Designing a nanobody against a Robbsia andropogonis thioesterase

A tryptophan on a helix, with two leucines nearby and a beta strand alongside, marks this site on the thioesterase from Robbsia andropogonis. The structures and binding changes described here may be reasonable, but all are computed and none is measured.

Target sequence: MDAYGHVNNSMYFVYMDQLRILWLESLGLQRPVGQGPAVVNAFMNYRRQLIYPADIICTLYAKPPGRSSMNTRFDVRRQDQPDVVVSDGGATVVWTDYALGQSVPLPDALRARLPAPLA

Starting nanobody: QVQLQESGGGLVQAGGSLRLSCAASGSPVSDYRLGWYRQAPGKQRELVAVINGDRINYADSVKGRFTISRDNAKNTVYLQMDSLRPEDTAVYYCNALYIGEPVTMYWGQGTQVTVSS

Co-folded model of the target and the binder:
């Protein structure tokens, strides 16, 4: 548990960040040294209190991308109450040249795994 | 959908061994990237070991001491922990990741491992 003896709100950002990192790693992306994802904003809505111990389900999905960006959405549910969203949120990720602080296009391999733009 | 239950934690002296088990139900473990994570008090949860198909990776801090394995017939993933150190003290969590649309991740409740000096 955290210092307050229960799940604090920052833990939901940790779950979201972990799932996104795991997903990106699973894609096996080849990227130039010094380029990669940067989270430029994130949000979380806390709908229910989550008290440990708990089995949880975390879900991540992506919306159609821009040239350099992708928007992801995230939710957390208890396994014993899968129809009840405990928390939901999202993050905007921009592929970035870290030294220059400038956006670069999403890697083609990542783009291929994202939803196609609607007509 | 998979349900995960960790077991096998406890108190052990430094240099000792424990075997953690993560029993799964609802889906075959072979459908998932499976991992063990740990979280010590006041620290962020960190990867310990992962098994994905035939590929296995370990965190540098546990390489050579810990072994992850999977028994598809028992629908269970294991973490054999040898040469335990006080720094290994943490709650250990089983994790299952399904790469689909959407991407879904499952966490168990965790099992406490305490290594005394």

Numbering runs sequentially along each chain, without an antibody scheme. In the starting model, the binder's CDR3 loop and the framework after it pair with the target strand: binder V103, M105 and W107 form backbone hydrogen bonds with target L60, C58 and I56, respectively. Binder L97, I99, V103 and M105 face the helix, while P102 and Y106 rest on the strand. Each round mutates the binder's best design so far, initially this one.

Round 1. What does P102→E/T104→S do?

Prediction: Computed binding goes down sharply. Binder P102 lies against target T59 and Y61, and binder T104 grazes the strand. Both replacements are less conformationally restricted and may loosen the loop, but the variant has no reliable pose to confirm this. Neither is kept.

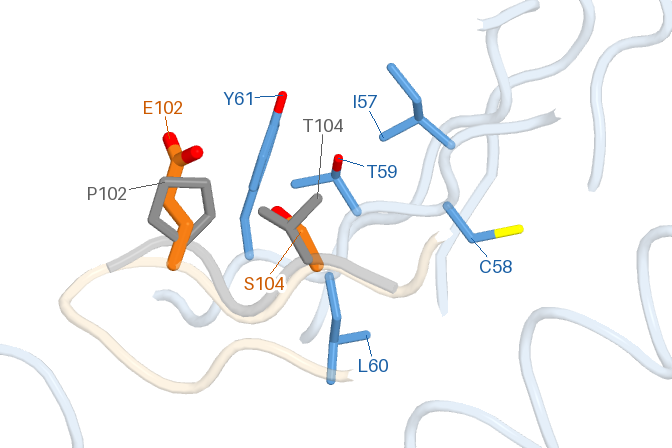
P102→E/T104→S beside target I57 to Y61, with old side chains gray, new ones orange and target residues blue. The close-ups each come from a single predicted structure, whose polar contacts are dashed; some don't hold up in repeat predictions, and the text doesn't count them.

Round 2. How does R33→I/I99→L/T104→R fare?

Prediction: It is a poorer predicted binder and is dropped. Binder R33, in CDR1, skims target L22 and E25, while binder I99 meets target S26. The new contacts are uncertain. Threonine's beta-branched side chain favors an extended backbone, so losing it at 104 may disturb strand pairing.

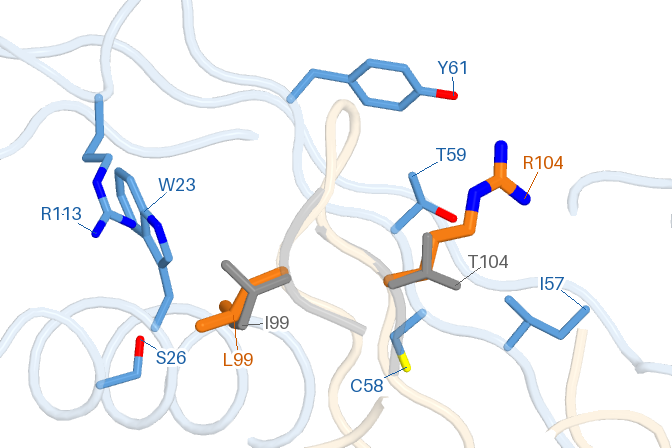
T104→R and I99→L with target W23, S26, I57 and T59.

Round 3. What follows from I99→M/T104→N?

Prediction: Computed binding goes down, so the starting design stays. Flexible methionine replaces the isoleucine beside target S26, and asparagine, a weak strand former, replaces threonine. The variant cannot be placed with confidence, and either mutation could be responsible.

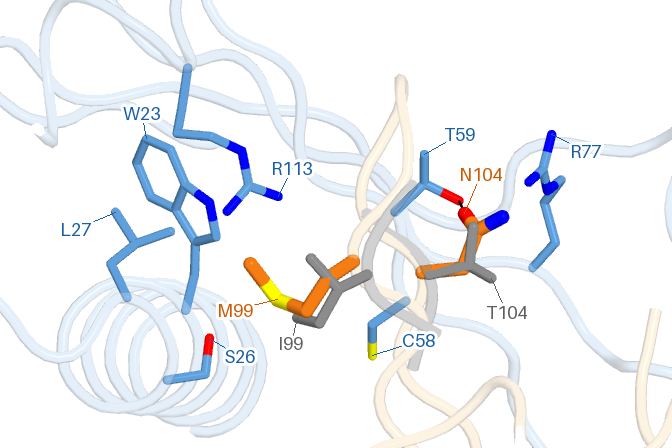
I99→M/T104→N near target W23, S26, C58 and T59.

Round 4. What happens with I99→T/V103→I?

Prediction: Computed binding is about level, and the pair is not adopted. The smaller threonine only brushes target W23 and S26. Binder I103 touches target W23 and L60, where valine touches L19 and W23, and keeps the backbone bond to L60. One nonpolar contact seems to substitute for another.

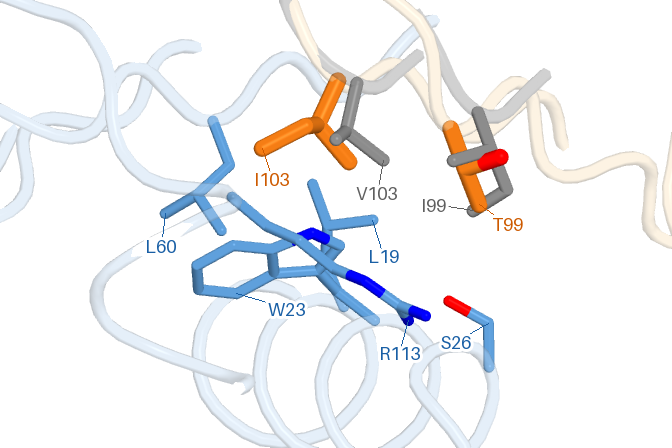
I99→T/V103→I among target L19, W23, S26 and L60.

Round 5. How does R33→Y/V103→I/M105→V compare?

Prediction: This is a poorer predicted binder, and it is set aside. Binder M105 reaches both L19 on the target helix and C58 on its strand. Valine may be too short to span them, although three mutations and an unresolved pose leave the cause open.

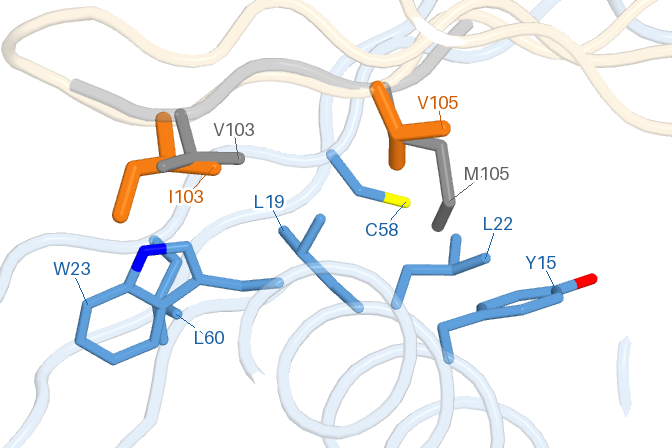
M105→V and V103→I with target Y15, L19, W23 and C58.

Round 6. What is the effect of L97→V/T104→R/M105→F?

Prediction: Computed binding goes down, and nothing carries forward. Binder L97 leans on target L22, which valine may reach less easily. Phenylalanine at 105 stays hydrophobic but cannot bend between helix and strand as methionine can. With no dependable pose, these remain possible reasons, as does losing T104.

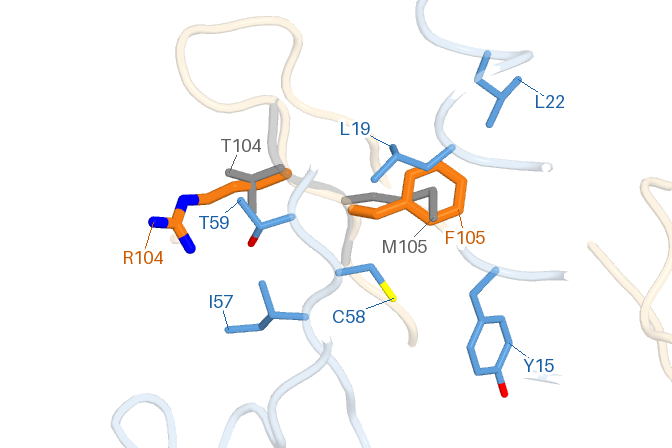
M105→F and T104→R beside target Y15, L19, C58 and T59.

Round 7. Where does R33→D/I99→L/M105→F lead?

Prediction: The result is a much poorer predicted binder, also discarded. Aspartate replaces a positive charge with a negative one near target E25, which might cause repulsion. The other two mutations have each appeared in a losing variant, however, and the new contacts cannot be established.

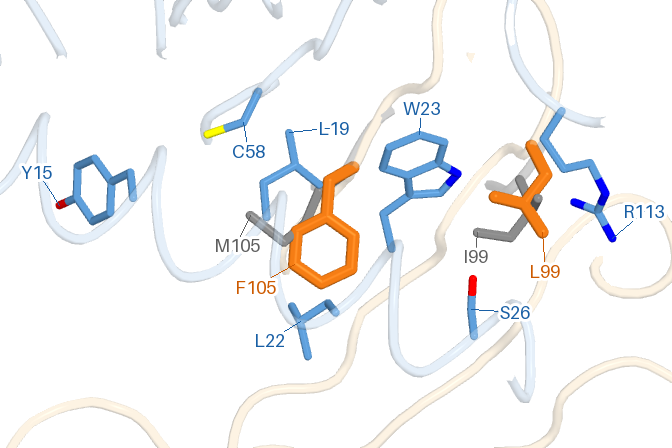
M105→F and I99→L near target L19, W23, S26 and C58.

Round 8. What comes of P102→G/V103→A/Y106→L?

Prediction: Computed binding hardly moves, and the starting design remains the best design so far. Glycine gives up proline's contacts with target T59 and Y61. Alanine still meets target L19 and W23 and bonds to the L60 backbone. Leucine keeps tyrosine's contact with target I57 and adds Q79, whose hydrogen bonding shifts from binder V2 to L4 and W107. Smaller side chains seem tolerable here while the backbones stay paired.

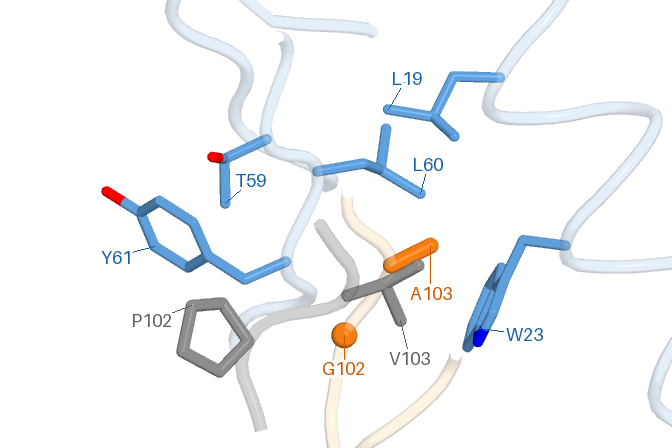
V103→A and P102→G with target L19, W23, T59, L60 and Y61.

Round 9. How does L97→F/P102→Y/T104→S turn out?

Prediction: Computed binding goes far down, and the set is rejected. Aromatic rings replace the leucine against target L22 and the proline against target T59 and Y61. Crowding is conceivable, but no trustworthy pose emerges, and T104→S is shared with the large loss in round 1.

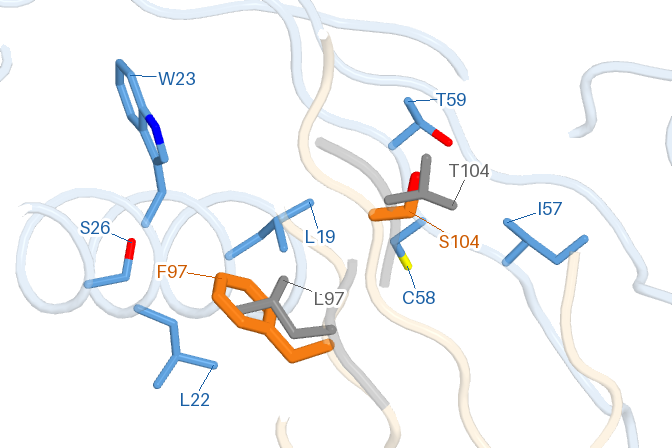
L97→F and T104→S beside target L19, L22, I57 and T59.

Round 10. What does N52→D/L97→I/Y98→L do?

Prediction: It is a much better predicted binder and becomes the best design so far. Binder I97 contacts target L19 as well as L22, suggesting that a branch nearer the backbone suits this pair of leucines. Elsewhere, binder R33 settles against target L22, framework Y37 hydrogen-bonds to target Q18, and binder E101 forms a salt bridge with target R113, while binder I99 leaves target S26. Binder positions 52, in CDR2, and 98 have no consistent target contact before or after. They could act through loop shape, so no single mutation earns the credit.

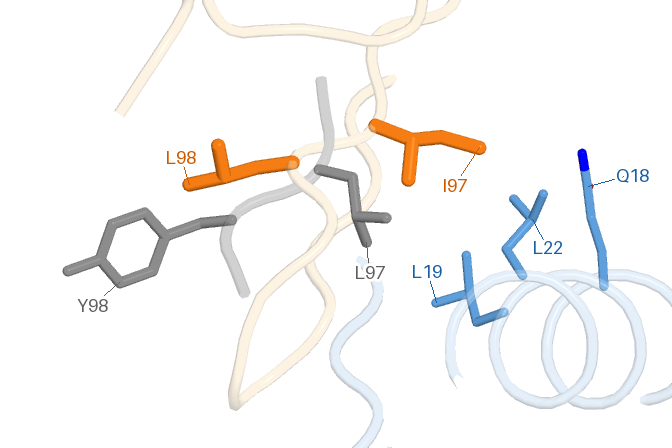
L97→I and Y98→L with target Q18, L19 and L22.

Round 11. What happens when this design takes I97→R/Y106→K?

Prediction: Computed binding goes down steeply, and neither mutation stays. The old side chains make hydrophobic contacts, 97 with target L19 and L22 and 106 with target I57. Burying charges there would probably cost favorable interactions with water, though the variant's placement is uncertain.

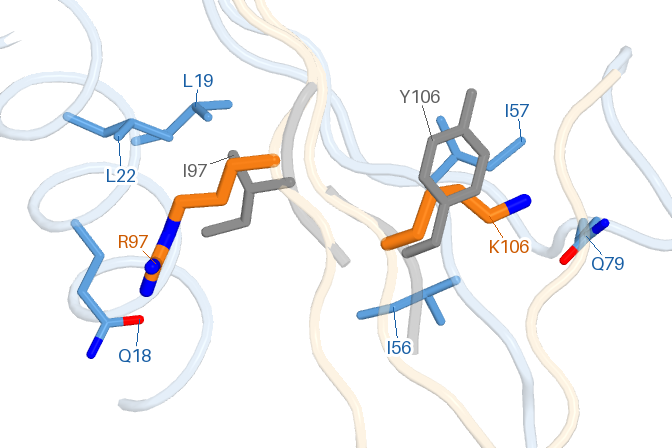
I97→R/Y106→K near target L19, L22, I57 and Q79.

Round 12. How does R33→V/V103→I fare?

Prediction: A much poorer predicted binder results and is dropped. Binder R33 now rests on target L22, and binder V103 on target L19, W23 and L60. The variant has no convincing pose. Since V103→I is tolerated in round 4, losing arginine's long reach is a plausible cause, but that round uses a different background.

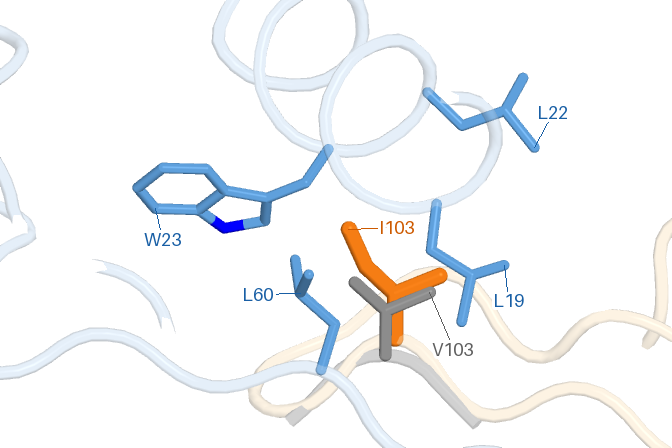
V103→I laid onto the earlier design's pose, with target L19, L22, W23 and L60.

Round 13. What is the effect of L34→M/V103→S?

Prediction: Computed binding goes up, making this the best design so far. Serine keeps the backbone bond to target L60 but sheds valine's hydrophobic contacts. Binder I99 gains contact with target W23 and binder T104 with target T59, while binder I97 loses target L19. A small residue at 103 may let the loop settle differently. Position 34, in CDR1, has no lasting target contact either way, yet an indirect contribution cannot be excluded.

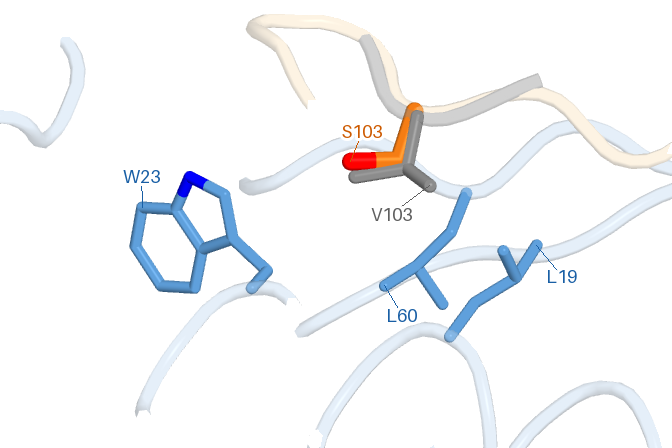
V103→S beside target L19, W23 and L60.

Round 14. What follows from G100→L/E101→K?

Prediction: The variant is a far poorer predicted binder and is not retained. Lysine puts a positive charge where binder E101 pairs with the positive target R113. Leucine adds bulk and restricts the backbone where glycine just grazes target W23. Either could explain the loss, and the new arrangement is unresolved.

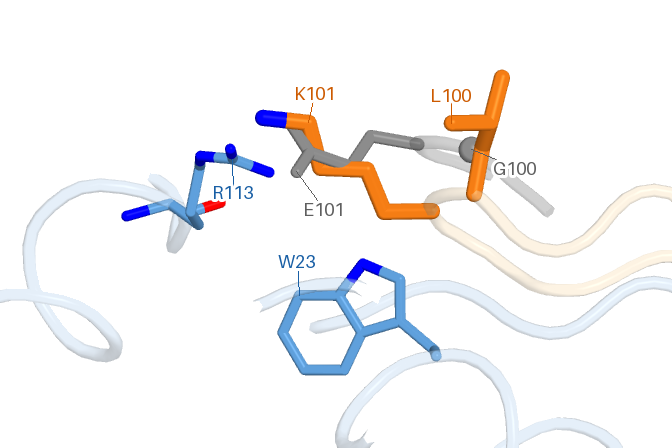
G100→L/E101→K overlaid on the earlier design's pose, with target W23 and R113.

Round 15. How does G100→I/S103→Q compare?

Prediction: Computed binding goes down by a wide margin, so both are discarded. Two small binder residues, one skimming target W23 and one bonded to the target L60 backbone, become much larger. The loop may lack room for them, although no reliable model shows where they go.

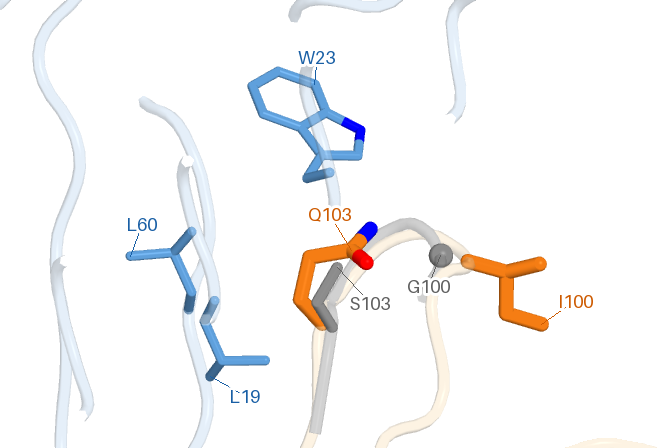
G100→I/S103→Q near target L19, W23 and L60.

Round 16. What comes of I97→V/M105→R?

Prediction: It is a much poorer predicted binder, leaving the best design so far unchanged. Binder M105 nestles among target Y15, Q18, L19 and C58, a largely nonpolar setting that probably suits a charge badly. Valine also shortens the side chain touching target L22. The variant's own contacts are uncertain.

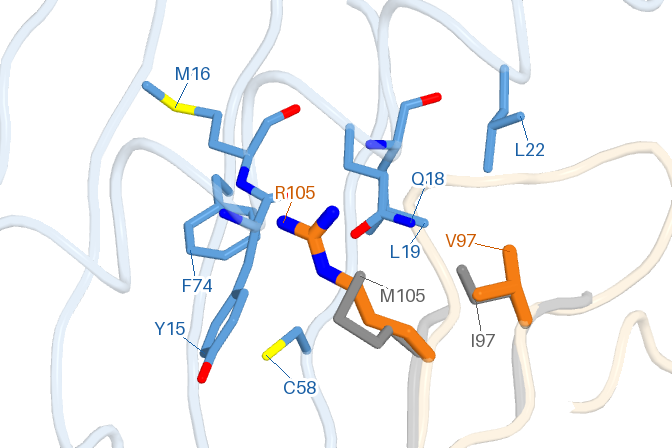
I97→V/M105→R placed on the earlier design's pose, with target Y15, Q18, L19, L22 and C58.

Round 17. What does R33→I/S103→V do?

Prediction: Computed binding goes down heavily, and the pair is rejected. It removes the arginine lying against target L22 and restores valine opposite target L60, undoing part of round 13. No pose is dependable. Valine supports the backbone bond in earlier designs, which casts suspicion on R33→I without isolating it.

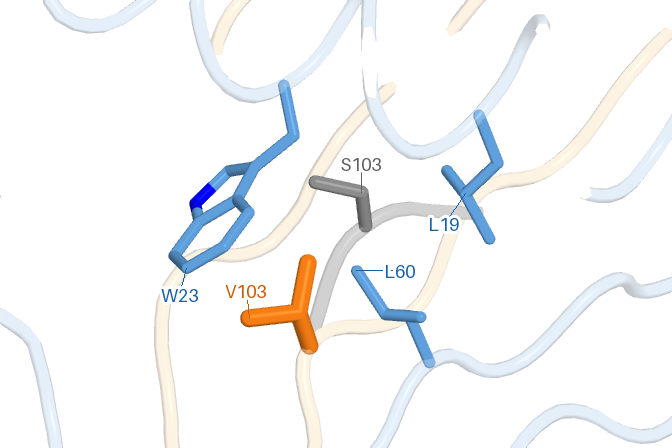
S103→V with target L19, W23 and L60.

The best design overall comes from round 13. It carries L34→M/N52→D/L97→I/Y98→L/V103→S and is a much better predicted binder than the start.

Final nanobody: QVQLQESGGGLVQAGGSLRLSCAASGSPVSDYRMGWYRQAPGKQRELVAVIDGDRINYADSVKGRFTISRDNAKNTVYLQMDSLRPEDTAVYYCNAILIGEPSTMYWGQGTQVTVSS

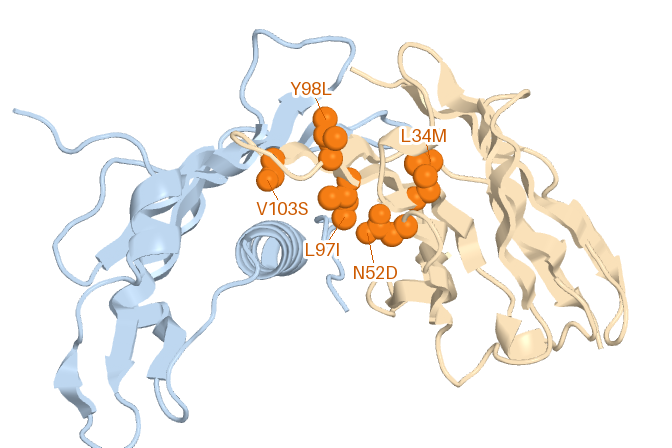
The whole final complex, with the target pale blue, the binder pale orange and side chains that differ from the start as orange spheres.

The predictions favor a binder that pairs with the target strand while covering the neighboring helix. In the confidently modelled final interface, binder positions 103, 105 and 107 hold the backbone of target L60, C58 and I56, with binder P102, T104 and Y106 lying along that strand. Framework V2, Y37, Q44, R45 and Q109 add hydrogen bonds to target Q79, Q18, S10, Y52 and D55, respectively.

On the helix side, the favored binder residues are flexible, nonpolar methionine at 105, isoleucines at 97 and 99 against target L22 and W23, and long arginine at 33. The predictions also favor glycine at 100, glutamate at 101 opposite target R113, and small serine at 103, alongside M34.

They argue against charges at the binder's hydrophobic positions 97, 105 and 106, a positive charge at 101, and added bulk at 100. Every variant that replaces binder R33, T104 or M105 is a poorer predicted binder. Because the mutations always come in groups, each of these single-position preferences remains an inference.